# Fitting a minibinder to a bacterial acetyltransferase

A surface rich in lysine poses a double problem: each side chain ends in a positive charge that favors water, yet reaches it through a greasy stalk. On this bacterial GNAT family N-acetyltransferase, helical lysines lay among leucines, beside a polar loop. The binder was a 91-residue minibinder. All structures and binding effects described here were computed, not measured.

Target sequence: MEIKIQLAKKGQARDCLSCVKHSELWEAYFKSNSTAENDIKEMITKKQIYLALNKNNECIGFMGVIHNGCFRKFSYLSIIAVESNSRNNGVGKKLIKKYEETGFKQADRVFLLVSDFNKKAQLLYKKLGYKQVGKIPDLFKKGVSENLFVKYKI

Starting binder: GEEERRRDDRELLAAELADLVDQLKRSDDLEKVLENFAENLKEDVRTGLYAAPADFFDGLMADFVAIFRAKGGDPTEAAAALRRVIRRVFG

The predicted pose of the binder on its target:
Amino acid sequence: MEIKIQLAKKGQARDCLSCVKHSELWEAYFKSNSTAENDIKEMITKKQIYLALNKNNECIGFMGVIHNGCFRKFSYLSIIAVESNSRNNGVGKKLIKKYEETGFKQADRVFLLVSDFNKKAQLLYKKLGYKQVGKIPDLFKKGVSENLFVKYKI
Amino acid sequence: GEEERRRDDRELLAAELADLVDQLKRSDDLEKVLENFAENLKEDVRTGLYAAPADFFDGLMADFVAIFRAKGGDPTEAAAALRRVIRRVFG
């Protein structure tokens, strides 16, 4: 599958919302969150949202990147989502690759968080060279710990 | 080590297969879903995400059948299609 990754343009916040439907992120953050679209719009204006587009220019995934989000120096991957019917197409791995490329242009390491219950993602990041360096209880949701991962530039 | 690498590979692959089975159960186009999976798997092998030892595909097919049955259903048609698609994509 041919996939293009690019910065989101003004007006594409709804495309991002469509990517999280039928996901754990939708249930936890978006289903009942009346400000979610506006939060994404704000991130788009800050050039923090990347879309993954298929050959028909349809959004099949997106990520949010805060370029100085960790210790005012290192990139932080704040959100990543792949549309449910586009999973198993490598979209997430391509987004992560782009995240690393942009983050390693600025500094020698990049960060992300993975929820305790998301064992698949934890294992994938480990295999992609990330190492867990911390665990933060109740960070976004009471009862859910977030695992802090870092990857160093080779 | 090598044992931990092989265990991690199998664990990640099993998680990917579980997602694949869920997609197949809600899809009208079984062949397209399987083609996308196989193309992605080929890239993951090419890039070294999976070591792909000699028994890799036999293990993959066994896990797919077991996961499919565990999620309720007859894997016969889907397993035959997956084997055919893998042969085509990796051949």
């Amino acid at each position: 599958m041919e996939i293009k990754i690019q910065l989101a343009k003004k007006g594409q916040a709804r495309d991002c919302l469509s990517c999280v439907k039928h996901s754990e992120l939708w249930e936890a953050y978006f289903k009942s969150n009346s400000t979610a679209e506006n939060d994404i719009k704000e991130m788009i204006t800050k050039k923090q949202i990347y879309l993954a587009l298929n050959k028909n220019n349809e959004c099949i995934g997106f990520m949010g990147v805060i370029h100085n989000g960790c210790f005012r120096k290192f990139s932080y991957l704040s959100i990543i989502a792949v549309e449910s019917n586009s999973r198993n197409n490598g979209v997430g791995k391509k987004l992560i690759k782009k995240y690393e490329e942009t983050g390693f242009k600025q500094a020698d390491r990049v960060f992300l968080l993975v929820s305790d219950f998301n064992k698949k993602a934890q294992l994938l990041y480990k295999k992609l060279g990330y190492k867990q360096v911390g665990k933060i209880p109740d960070l976004f949701k009471k009862g859910v710990s977030e695992n802090l991962f870092v990857k160093y530039k080779i | 080590g090598e044992e931990e690498r092989r265990r991690d590979d199998r664990e990640l692959l099993a998680a990917e297969l579980a997602d694949l089975v869920d997609q197949l159960k809600r899809s009208d186009d079984l062949e397209k879903v399987l083609e996308n999976f196989a193309e992605n798997l080929k890239e993951d092998v090419r890039t070294g995400l999976y070591a792909a030892p000699a028994d890799f595909f036999d293990g993959l097919m066994a896990d797919f059948v077991a996961i499919f049955r565990a999620k309720g259903g007859d894997p016969t048609e889907a397993a035959a299609a997956l084997r055919r698609v893998i042969r085509r994509v990796f051949g």

Each trial mutated the baseline, the best binder so far, which was initially the starting design.

## 1. Asn40Ser

Asn40, in binder helix 2, lay against target Asn88 and Asn89 and hydrogen-bonded to the Gly90 backbone. Asn40Ser likely made the binder neither tighter nor looser, and the baseline stood. Serine reached only Asn89, suggesting that asparagine's other contacts contributed little.

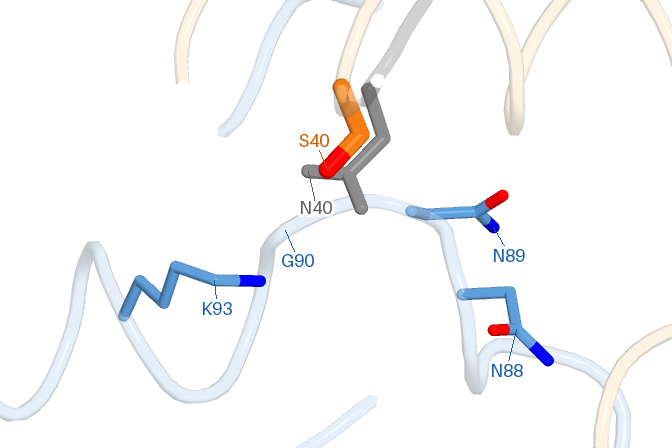
Asn40Ser near target Asn88, Asn89, Gly90 and Lys93, with the old side chain gray, the new one orange and the target's residues blue. Only one of the repeated predictions is pictured each time, with dashes for its possible hydrogen bonds; the text counts only contacts that most of the models share.

## 2. Leu49Phe + Val85Ala

Leu49, in a binder loop, rested on target Leu124 and Lys127, with a backbone hydrogen bond to the latter. Val85, in helix 4, had no lasting target contact. The predicted outcome was a wash, and neither mutation was kept. Phenylalanine added target Lys93, but binder Leu12 lost Lys127 and binder Glu16 lost Lys120, perhaps offsetting it.

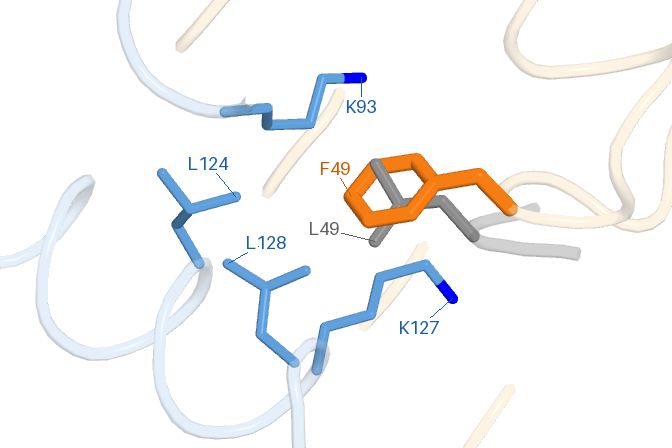
Leu49Phe among target Lys93, Leu124, Lys127 and Leu128.

## 3. Ala15Tyr + Asn40Gln

Ala15, in helix 1, touched target Lys120, while Asn40 held the target loop. This form was predicted to perform better than the baseline and replaced it. Tyrosine spanned target Lys119 and Lys120, plausibly because a ring suits lysine stalks. The longer glutamine kept the loop contacts and also pressed against Gly90. Either mutation could have supplied the gain.

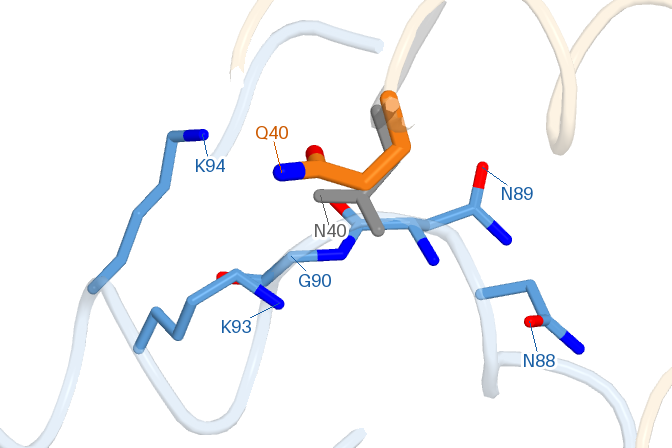
Asn40Gln near target Asn88, Asn89, Gly90, Lys93 and Lys94.

## 4. Asn36Gln

Asn36, in helix 2, leaned on target Asn89. Asn36Gln had no appreciable effect on predicted binding and was not kept. Glutamine met the same residue, so its extra length apparently offered nothing.

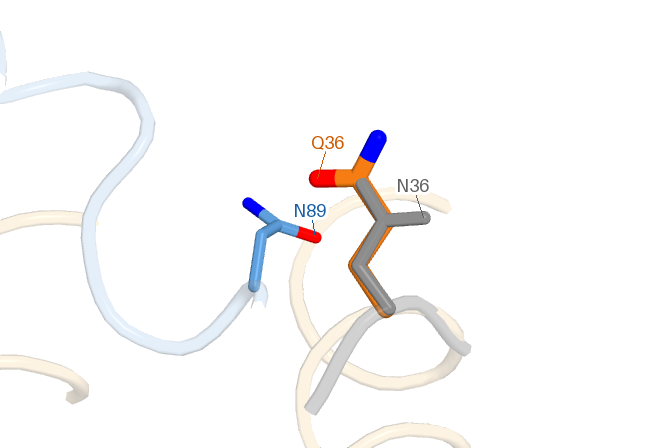
Asn36Gln beside target Asn89.

## 5. Glu4Phe + Leu20Ala

In helix 1, Glu4 formed a salt bridge with target Lys126, and Leu20 grazed target Asn88. The pair hurt computed binding and was dropped. Phenylalanine found no steady partner, while alanine still grazed Asn88. The lost charge pair was a likely cause, although removing leucine's bulk may also have mattered.

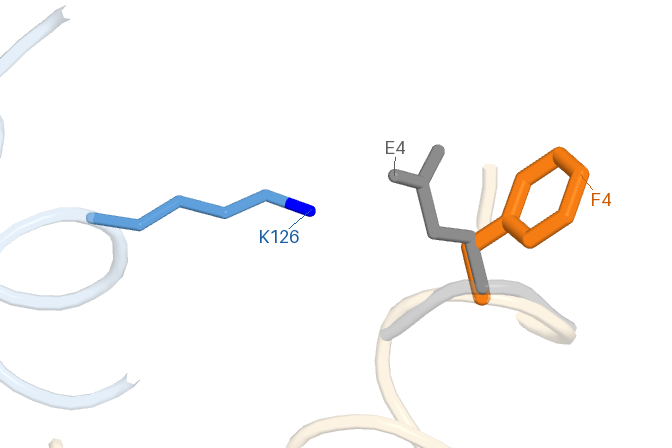
Glu4Phe near target Lys126.

## 6. Glu16Ser + Arg26Ser

In helix 1, Glu16 paired with target Lys120, and Arg26 hydrogen-bonded to target Asn85 and the Ser84 backbone. These mutations likely left binding about as tight as before, and the baseline stood. Ser26 scarcely reached Asn85, while Ser16 traded the salt bridge for hydrogen bonds to target Asn88, possibly an even exchange.

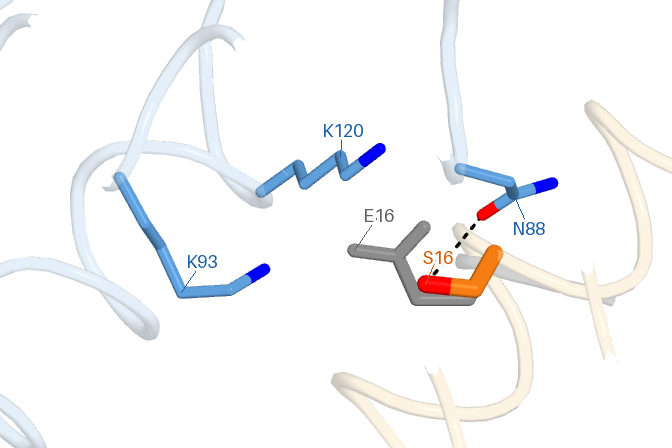
Glu16Ser near target Asn88, Lys93 and Lys120.

## 7. Arg26Gln

Arg26, with its bonds to target Ser84 and Asn85, was next changed alone. The modelled outcome was a wash, leaving the baseline unchanged. Glutamine only brushed Asn85. As with serine, the lost bonds seemed cheap, perhaps because water could replace them.

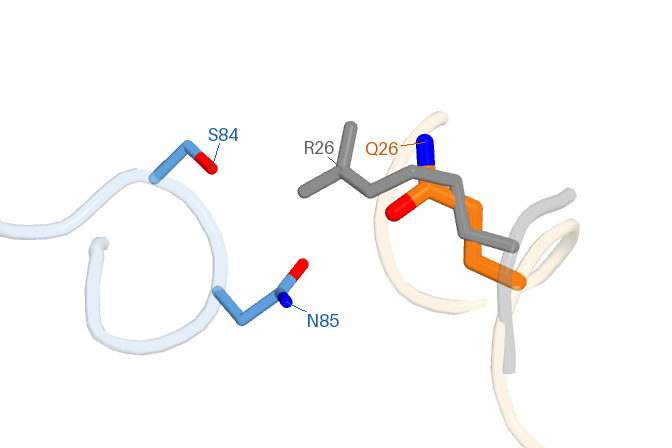
Arg26Gln near target Ser84 and Asn85.

## 8. Ala18Gln + Gln40Asn

Ala18, in helix 1, had no steady target contact, whereas Gln40 lay along target Asn88, Asn89 and Gly90. This form was predicted to perform worse than the baseline and was discarded. Gln18 found no partner, Asn40 lost both packing and hydrogen bonding to Gly90, and binder Leu49 slipped off target Lys93. Glutamine's reach probably mattered at position 40, though Ala18Gln could have shared the blame.

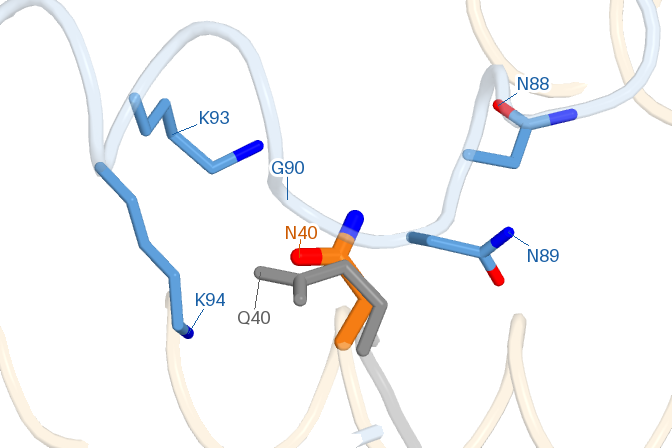
Gln40Asn near target Asn88, Asn89, Gly90, Lys93 and Lys94.

## 9. Glu4Gln + Gln23Gly

Glu4 bridged to target Lys126, and Gln23, also in helix 1, hydrogen-bonded to the target Arg87 backbone. The pair weakened predicted binding and was dropped. Neither replacement held the target. Glutamine lacks glutamate's charge and glycine tends to destabilize helices, so both were plausible causes.

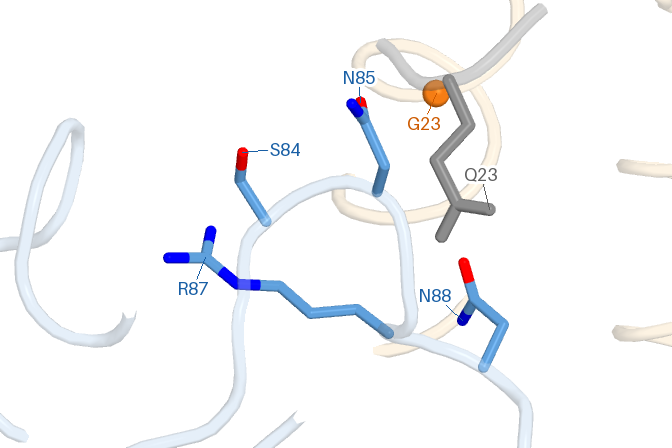
Gln23Gly near target Ser84, Asn85, Arg87 and Asn88.

## 10. Glu4Asp + Leu49Thr

Glu4 paired with target Lys126, while Leu49 now rested on target Lys93 and Lys127. The combination hurt computed binding badly and was discarded. Aspartate kept the charge but lost the bridge, presumably being too short. Threonine hydrogen-bonded to Lys93 and kept the backbone bond to Lys127, but packed against neither. Binder Leu12 also left target Leu123 and Leu124, suggesting a wider loss of nonpolar contact.

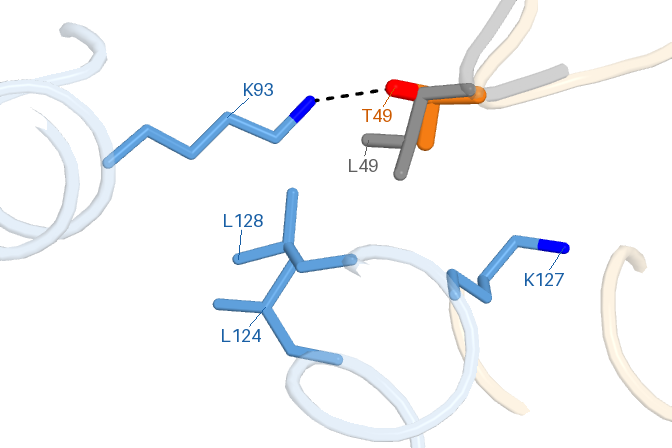
Leu49Thr among target Lys93, Leu124, Lys127 and Leu128.

## 11. Asp8Gln + Glu11Phe

Both helix 1 acids touched target Leu123, and Asp8 also bridged to target Lys126. These mutations likely made a much looser binder and were dropped. Gln8 stayed on Leu123, but Phe11 hardly reached it. Lys126 lost its bridges to both position 8 and binder Glu4, a plausible reason, and binder Leu12 left target Leu124.

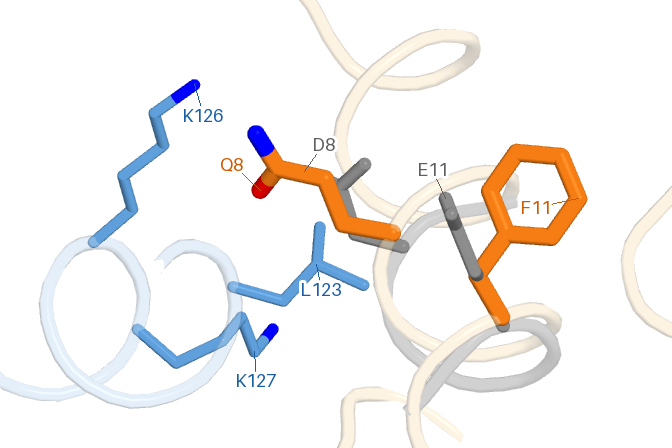
Asp8Gln + Glu11Phe near target Leu123, Lys126 and Lys127.

## 12. Asp8Glu + Glu16Tyr

Asp8 engaged target Leu123 and Lys126, and Glu16 paired with target Lys120. The predicted outcome was a loss, so the baseline stood. Glu8 kept its bridge and added packing on Lys126. Tyr16 lay against Lys120 and hydrogen-bonded to target Asn88 and Lys93, while binder Leu49 lost Lys93. The Lys120 bridge vanished, but it had also done so with Ser16 without a net cost, so the contacts gave no clear explanation.

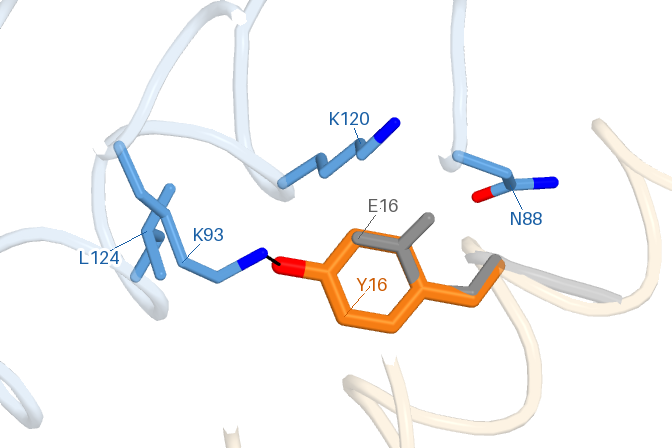
Glu16Tyr near target Asn88, Lys93, Lys120 and Leu124.

## 13. Gln23Ile + Leu49Phe

Gln23 bonded to the target Arg87 backbone, and Leu49 touched target Lys93 and Lys127. This form was expected to perform better and became the baseline. Isoleucine nestled against target Asn85 and Arg87, and phenylalanine added target Leu124. Binder Glu16 gained hydrogen bonds to target Asn88, while binder Gln40 lost its bond to Gly90. Broader packing probably helped, but Leu49Phe had been part of a neutral pair earlier, and neither mutation was isolated.

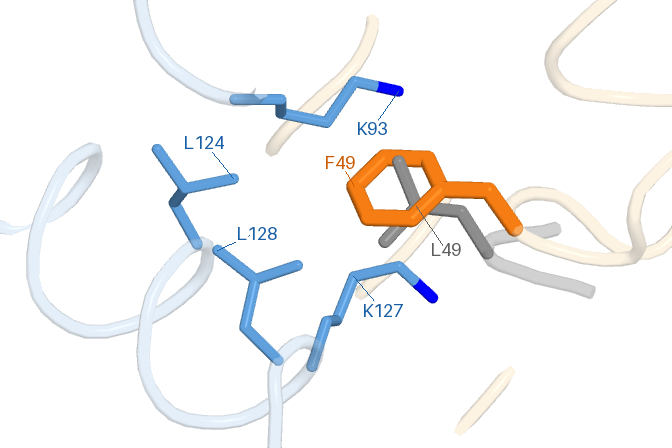
Leu49Phe among target Lys93, Leu124, Lys127 and Leu128.

## 14. Phe37Tyr

Phe37, in helix 2, sat against target Asn88. Phe37Tyr weakened modelled binding and was not kept. The ring stayed on Asn88, but binder Glu16 lost a hydrogen bond there and its bridge to target Lys120, and binder Asp19 stopped packing against target Arg87. The added hydroxyl may have disturbed this network, outweighing contacts gained elsewhere.

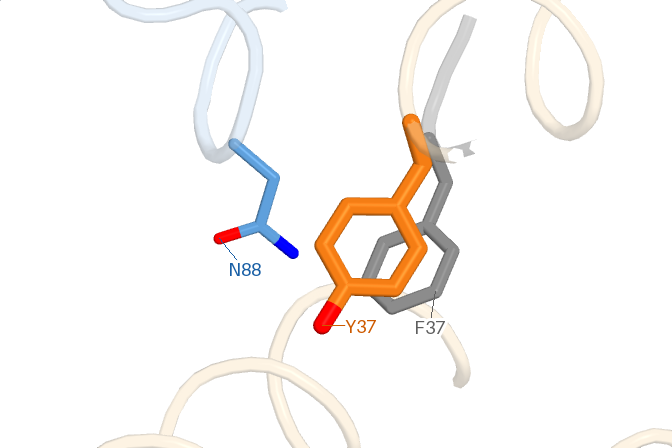
Phe37Tyr beside target Asn88.

## 15. Asp9Glu + Leu12Ala

In helix 1, Asp9 bridged to target Lys127, and Leu12 lay against target Lys120 and Lys127. The pair greatly hurt predicted binding and was discarded. Glu9 lost the bridge, while Ala12 touched target Leu123 and Lys127 but not Lys120. Both the broken charge pair and the smaller nonpolar surface could have contributed.

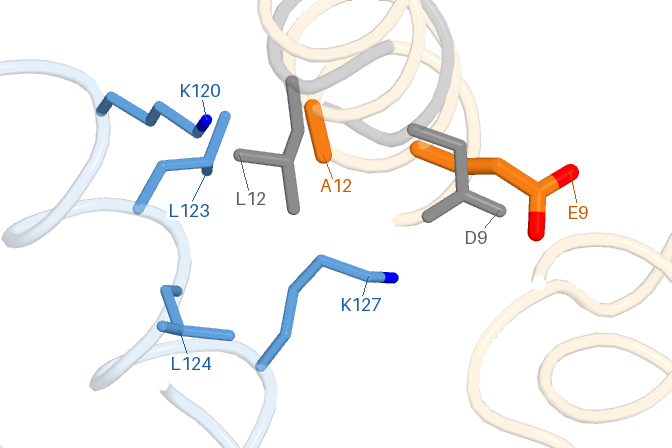
Asp9Glu + Leu12Ala near target Lys120, Leu123, Leu124 and Lys127.

## 16. Leu12Tyr

Leu12, between target Lys120 and Lys127, was changed alone. Leu12Tyr likely made a tighter binder and became the baseline. Tyrosine covered both lysines along with target Leu123 and Leu124, and binder Phe49 gained target Leu128. The ring probably filled this patch more completely than leucine or alanine had.

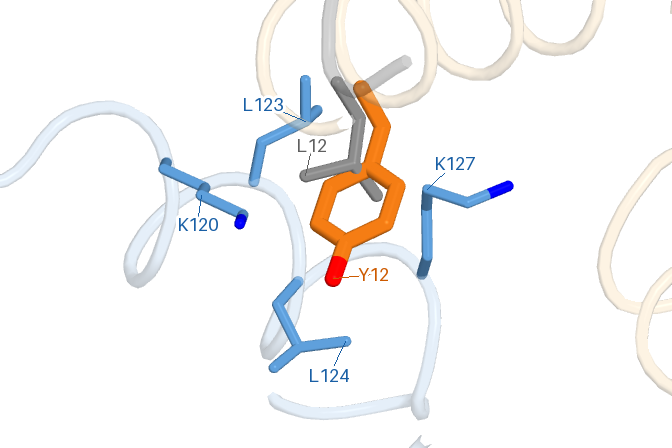
Leu12Tyr among target Lys120, Leu123, Leu124 and Lys127.

## The resulting design

The best design carried Leu12Tyr + Ala15Tyr + Gln23Ile + Asn40Gln + Leu49Phe. It was predicted to bind far better than the start, with a confidently modelled interface.

Final binder: GEEERRRDDREYLAYELADLVDILKRSDDLEKVLENFAEQLKEDVRTGFYAAPADFFDGLMADFVAIFRAKGGDPTEAAAALRRVIRRVFG

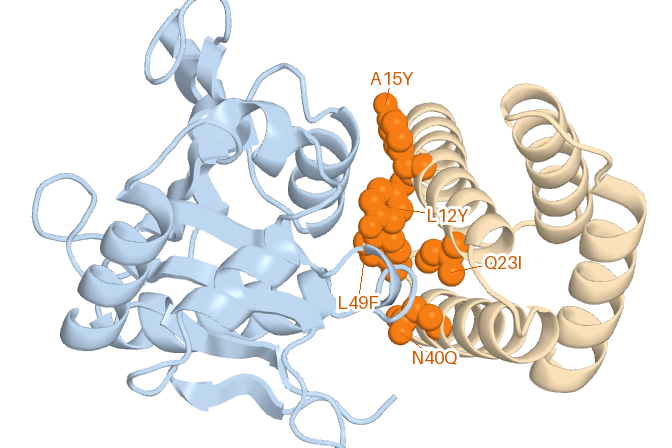
The whole final complex, with the target pale blue, the binder pale orange and the side chains that differ from the start as orange spheres.

## What the target wanted

The predictions favored large side chains over the target's leucines and lysine stalks. Tyrosine at binder position 12 had the clearest support. Tyr15 and Phe49 extended that cover, while Ile23 and Gln40 fitted the stretch from target Asn85 to Gly90, though each arrived with another mutation.

Around this core, the predictions favored keeping acids that reached the target's charges: binder Glu4 and Asp8 for Lys126, and Asp9 for Lys127. Binder Glu16 and Asp19 also paired with Lys120, and Asp44 with Lys93, but their importance was not established. Positions 26 and 36 tolerated the polar replacements tried.

The changes to avoid were a hydroxyl on Phe37 and, on evidence from paired mutations, small residues at positions 12, 23 and 49 or loss of the bridges to Lys126 and Lys127. Charge alone did not secure those bridges, since both Glu4Asp and Asp9Glu lost theirs.